User: The target is a bacterial OmpA-like domain-containing protein.

Target sequence: MQSTAALKNIAKFLNANPEKKYLIVGHTDNVGDFDANIKLSTDRANAIVNVLVNKYSVNAAQLKAYGVGSTSPVANNATDDGTAINRRVEIVEQ

Starting minibinder: SKVLYTINMPPPEMLLYEFKAIVLSSKKAETIDEVKLALLALKEFARSLKNKIKKTKSEEDRKEYKKILKEVIKLYKKMLKKLKKMEQ

Folding the sequences together gives this model.
């Protein structure tokens, strides 16, 4: 669930665990230029950090953003459904 | 490491934040290679956004995605002109 309410609830969970650190990891499918996908996924991860910090008051010190492009697929990139699943941002406990 | 949350289909407000991040990083492009990379990244963002326009069932969201796409195309054209001048 990717609604505004889901991001607010995510922020609530992160703020309830102030001593924990989290990685915000951007991902792409395998379509297009590899380095462009690294840049796009990095920008996507940074945007999520911005929202969590500035809109939902998460402490920036808890978050670190990375873009990994197409290097970590979780679904089959040969299908439209799989590429859509791979175009994602993950929040990972450090 | 444990994945706690996955965000696959951001609402239009989130995509606007993504586009703002792309604008900022694209403005930092100083070399021909950096400008080319920014153009390729904008192409991929536009492709993803066109897919969201096609798949969304919310007409309100579709209108917002289309507004963002217009700005993406405008930035793409601006950066393409920048690249052409740099290659002269």
């Amino acid at each position: 669930m990717q609604s505004t309410a889901a991001l607010k609830n995510i922020a609530k969970f992160l703020n309830a665990n102030p001593e924990k650190k989290y990685l915000i990891v951007g991902h792409t499918d395998n379509v297009g230029d590899f380095d462009a996908n690294i840049k796009l996924s990095t920008d996507r991860a940074n945007a999520i950090v911005n929202v969590l910090v500035n809109k939902y008051s998460v402490n920036a010190a808890q978050l670190k953003a990375y873009g990994v492009g197409s290097t970590s697929p979780v679904a089959n990139n040969a299908t439209d459904d799989g590429t859509a699943i791979n175009r994602r941002v993950e929040i990972v406990e450090q | 490491s444990k994945v706690l949350y996955t965000i696959n289909m951001p609402p239009p407000e989130m995509l606007l934040y993504e586009f703002k991040a792309i604008v900022l990083s694209s403005k930092k492009a100083e070399t021909i290679d950096e400008v080319k990379l920014a153009l390729l990244a904008l192409k991929e963002f536009a492709r993803s956004l066109k897919n969201k326009i096609k798949k969304t069932k919310s007409e309100e969201d579709r209108k917002e995605y289309k507004k963002i796409l217009k700005e993406v195309i405008k930035l793409y054209k601006k950066m393409l002109k920048k690249l052409k001048k740099m290659e002269q």

Advisor: All structures and outcomes here are computed, with no affinity measured.

User: What do the binder substitutions L37I and L40G do?

Advisor: They are predicted to be helpful, and this variant becomes the template. Ile37 stays against target Asp35 and Lys39, while Gly40 gives up target Asp33. Removing a greasy side chain beside that acid may help, though neither substitution is tested alone.

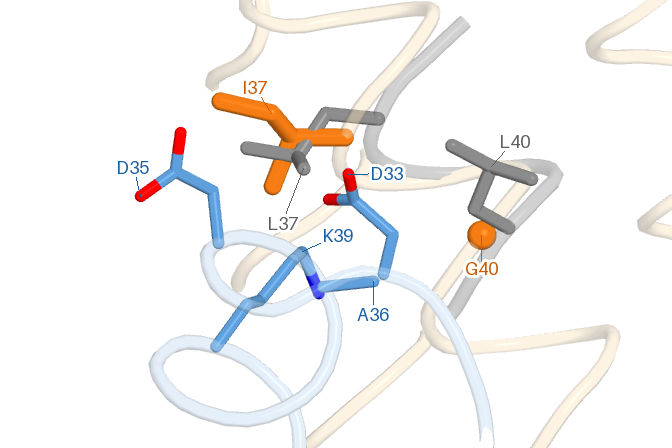
L37I and L40G near target Asp33, Asp35, Ala36 and Lys39, with old side chains gray, new ones orange and target residues blue. Here and below, any dashes link polar atoms that lie close in one sampled model; a bond that most other predictions lack is treated as absent in the text.

User: What about E13F and A41S?

Advisor: Predicted affinity decreases sharply. No reliable complex emerges, but phenylalanine cannot reproduce binder Glu13's salt bridge to target Lys55, and serine adds polarity beside target Leu40.

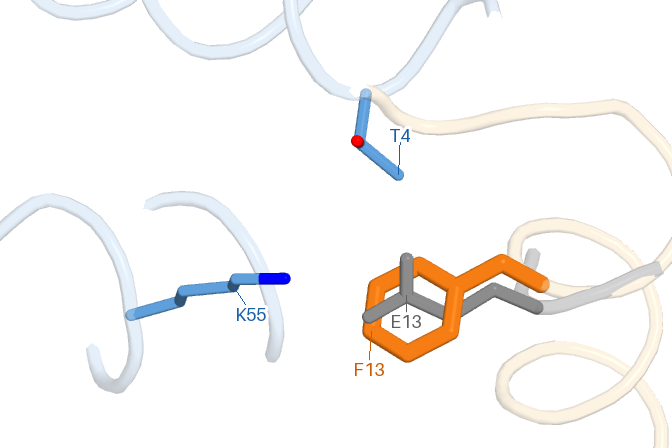
E13F overlaid on the template's pose, near target Thr4 and Lys55.

User: And Y5F, Y17L and A41S?

Advisor: The calculation strongly disfavors them. Phe5 preserves the tyrosine's contacts, but Leu17 only grazes target Val51. Ser41 trades contact with target Lys39 and Leu40 for a hydrogen bond to Ala36's backbone. Lost helix packing is the likely cost.

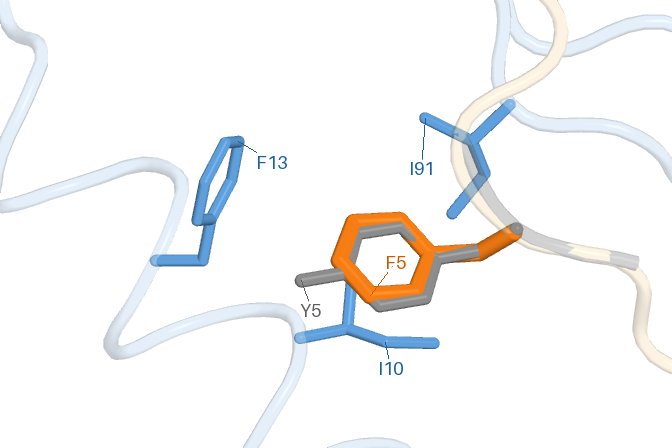
Y5F beside target Ile10, Phe13 and Ile91.

User: How do V3Y, L4Y and E44K fare?

Advisor: They are far inferior by the score, with no dependable placement. Binder Val3 touches target Glu90, and Leu4 pairs with Ile91's backbone, so bulky rings might crowd this strand pairing.

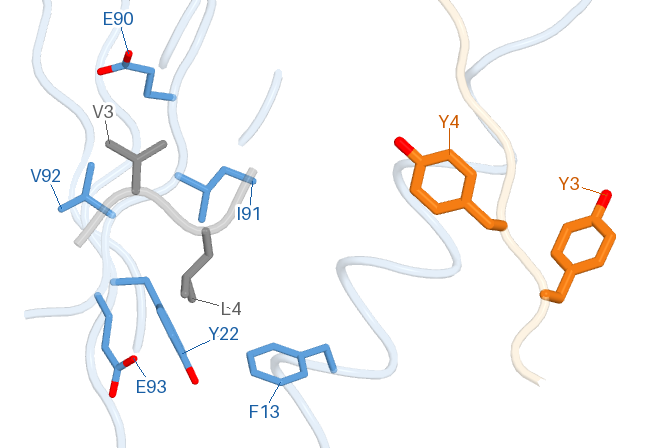
V3Y and L4Y overlaid on the template's pose, near target Tyr22, Glu90, Ile91 and Glu93.

User: What happens with L4M, N8Y and P11K?

Advisor: They are predicted to be very harmful, and the docking is uncertain. They alter binder Leu4's fit against target Tyr22, Asn8's hydrogen bond to Ile85's backbone and Pro11's contact with Ser3. Any could matter.

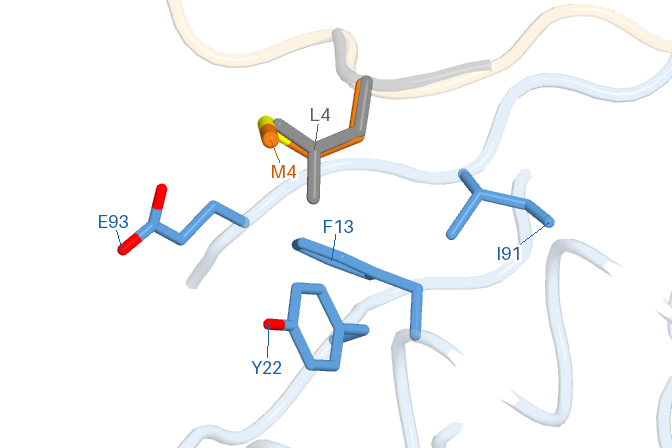
L4M near target Phe13, Tyr22, Ile91 and Glu93.

User: And Y5F, I7L and P11S?

Advisor: Predicted affinity increases, making this the template. Phe5 keeps its hydrophobic neighbors, and Leu7 shifts from target Ile48 to Gln2 and Ile10. Ser11, which unlike proline has a backbone NH, hydrogen-bonds to target Gln2, as does binder Met9. Securing the target's N-terminus may explain the gain.

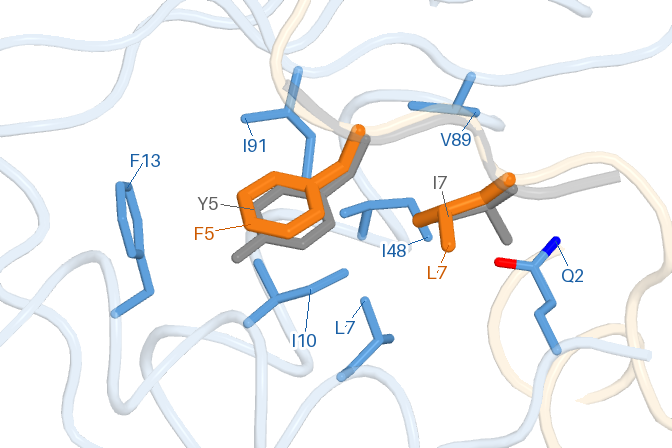
I7L and Y5F among target Gln2, Ile10, Phe13, Ile48 and Ile91.

User: What about F5I, E18W and S26E?

Advisor: This variant is strongly disfavored by the calculation, and the binder shifts. Ile5 loses target Phe13, Trp18 abandons the salt bridge to target Arg44, and Glu26 drops the hydrogen bond to target Lys39. These losses may compound.

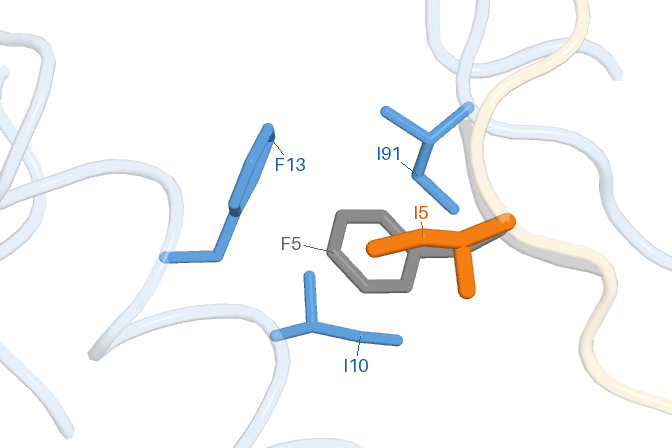
F5I beside target Ile10, Phe13 and Ile91.

User: How do L7R, M9K and I22V compare?

Advisor: Predicted affinity falls steeply, leaving no trustworthy arrangement. Binder Leu7 lies against target Ile10, where burying arginine's charge would probably be costly. The other substitutions alter contacts with target Met1 and Asp43.

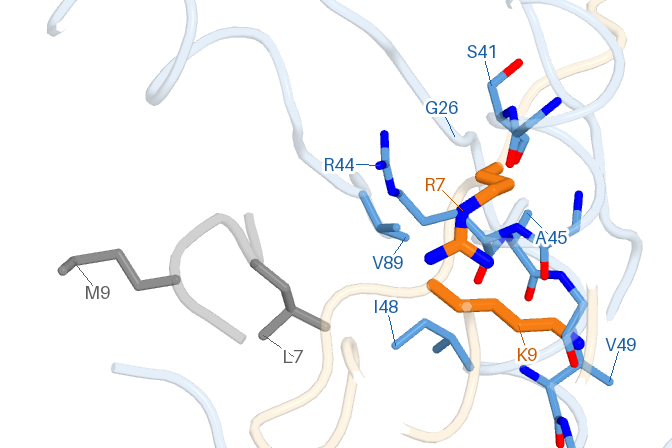
L7R and M9K overlaid on the template's pose, near target Arg44, Ile48 and Val89.

User: And E13K, A41G and F45L?

Advisor: They are much inferior by the score, without a settled complex. Lys13 could repel target Lys55, while shrinking binder Ala41 and Phe45 may uncover target Leu40.

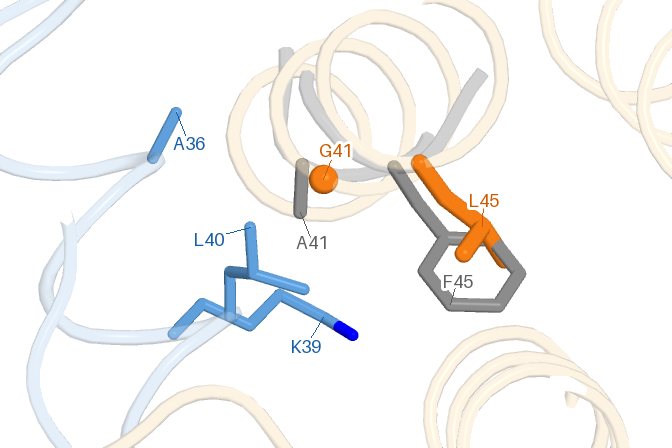
A41G and F45L overlaid on the template's pose, near target Ala36, Lys39 and Leu40.

User: What do E13M, I22V and E44R do?

Advisor: The calculation heavily disfavors them and cannot place the binder reliably. Arg44 on the binder might seem suited to nearby target Asp29, but Met13 cannot form a salt bridge with target Lys55, and Val22 has less reach toward Asp43.

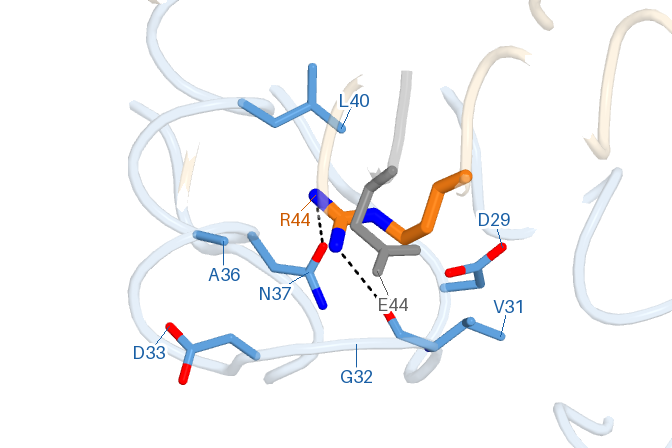
E44R near target Asp29, Gly32 and Leu40.

User: What about F5T, M9Q and E18N?

Advisor: They are predicted to be harmless, with no clear gain, so the template stays. Thr5 loses target Ile10 and Phe13, and Asn18 touches target Arg44 without a salt bridge. Thr5 and Gln9 keep their backbone hydrogen bonds, which perhaps matter more than the lost contacts.

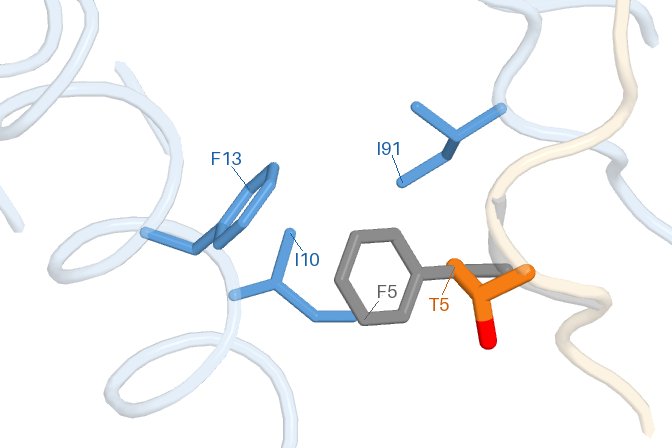
F5T beside target Ile10, Phe13 and Ile91.

User: And M14R with E18Q?

Advisor: Predicted affinity decreases greatly, and the binding mode is unresolved. Binder Met14 nestles among target Leu7, Ala47, Ile48 and Val51. Since the previous variant tolerates a neutral amide at position 18, a charge in this hydrophobic patch is the likelier problem.

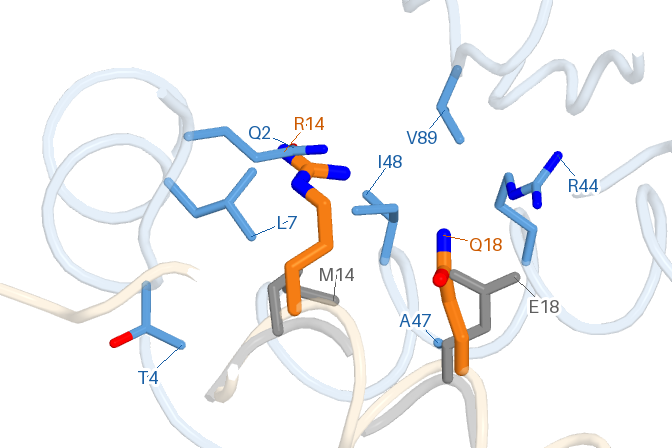
M14R and E18Q overlaid on the template's pose, near target Leu7, Arg44 and Ile48.

User: How do Y17D, E44R and D61E fare?

Advisor: They are predicted to be highly harmful, with no credible docking. Asp17 replaces a ring lying against target Val51 with a small charged group, a plausible cause. Binder Asp61 only brushes the target, but the recurring E44R is also suspect.

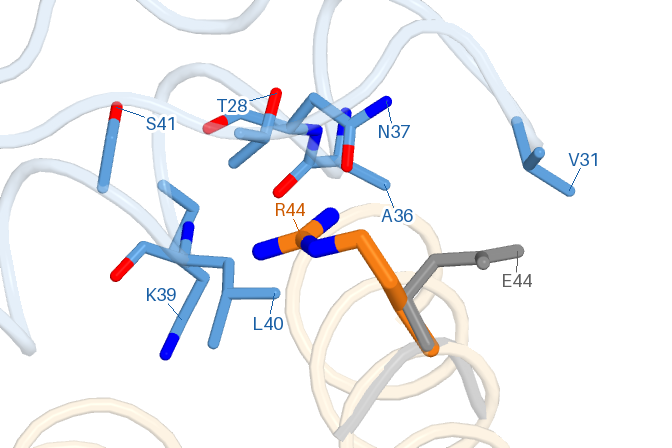
E44R overlaid on the template's pose, near target Ala36, Asn37 and Leu40.

User: What about E13Y, R47K and K55N?

Advisor: This variant is far inferior by the score, and its placement is unclear. It removes binder Glu13's charge pairing with target Lys55 and may weaken binder Arg47's with target Asp29. Binder Lys55 has little contact to lose.

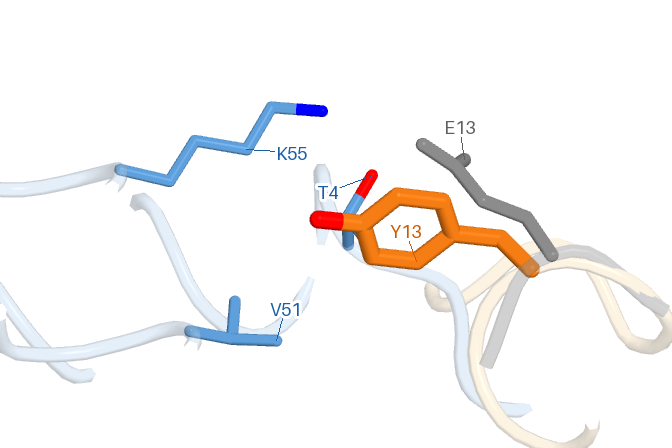
E13Y overlaid on the template's pose, near target Thr4, Val51 and Lys55.

User: And E18V, I37L and E44L?

Advisor: Predicted affinity is essentially unchanged, so the template stays. Leu44 removes a charge near target Asp29 and reaches Ala36, Asn37 and Leu40. Val18 loses the salt bridge to target Arg44, and Leu37 loses target Lys39, possibly offsetting that gain.

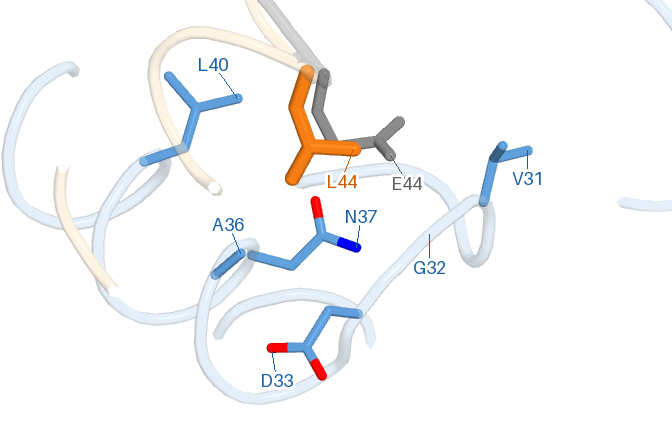
E44L beside target Ala36, Asn37 and Leu40.

User: What happens with P10G, I37E and E44L?

Advisor: The calculation favors this variant, which becomes the template. Leu44 again covers target Ala36, Asn37 and Leu40, now with binder Glu18's salt bridge intact. Gly10 and Glu37 make little contact, but binder Met9 gains target Arg44. Glycine's flexibility may let that loop resettle, though the credit cannot be divided.

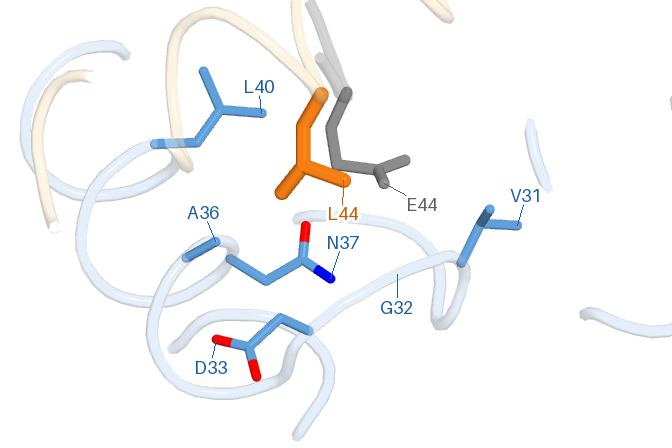
E44L among target Gly32, Ala36, Asn37 and Leu40.

User: And Y17V, E18V and A21M?

Advisor: They are inferior by the score. Met21 extends to target Asp43, Asn46 and Asn50, but Val17 loses target Leu7 and the hydrogen bond to Lys55, and Val18 forfeits the salt bridge. Methionine against a polar surface apparently cannot compensate.

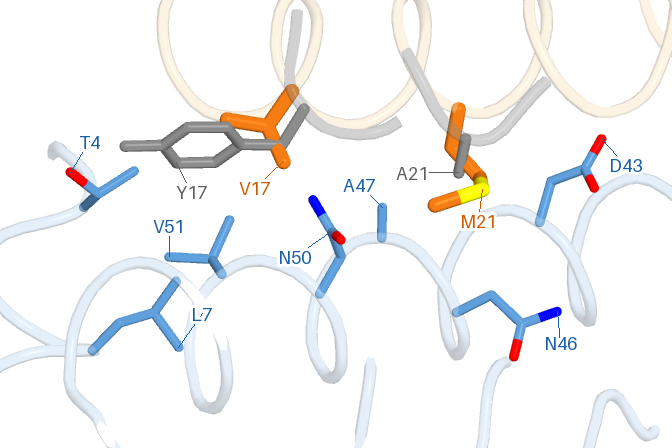
A21M and Y17V near target Leu7, Asp43, Ala47, Asn50 and Val51.

User: Which design is best overall, and what does this target want?

Advisor: The best carries Y5F, I7L, P10G, P11S, L37E, L40G and E44L. It is far superior to the start by the score, with a confidently predicted interface.

Final sequence: SKVLFTLNMGSPEMLLYEFKAIVLSSKKAETIDEVKEALGALKLFARSLKNKIKKTKSEEDRKEYKKILKEVIKLYKKMLKKLKKMEQ

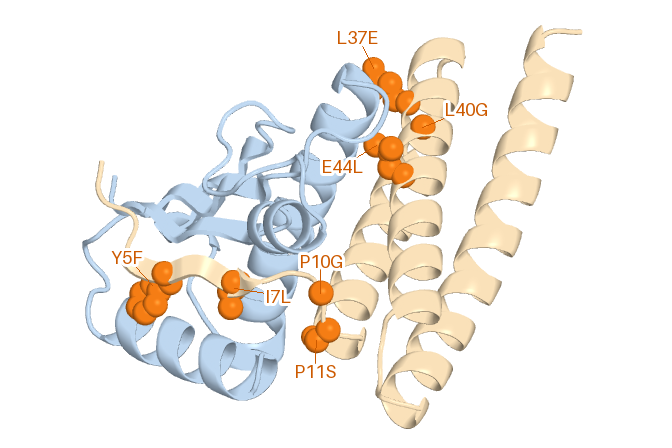
The final complex, with target pale blue, binder pale orange and substituted side chains as orange spheres.

The predictions favor a binder strand whose backbone pairs with target Val89 and Ile91. Hydrophobic Leu4 and Leu7 suit that strand, while position 5 accepts an aromatic ring or, in one variant, threonine. In the following loop, binder Met9 lies against target Arg44 and Ile48, and Ser11 hydrogen-bonds to target Ser3.

On the helices, they favor binder Met14 and Tyr17 over the hydrophobic patch around target Leu7 and Val51, and nonpolar Ala41, Leu44 and Phe45 around target Leu40. Polar links complete the modelled interface: binder Glu13 to target Thr4, Ser25 to target Lys39 and Asp43, and the sometimes dispensable Glu18 to target Arg44.

They disfavor variants with positive charge at binder positions 7, 14 or 44, a smaller residue at 17, or replacements for Leu4, Glu13 or Ala41. Because every variant combines substitutions, these preferences remain inferences.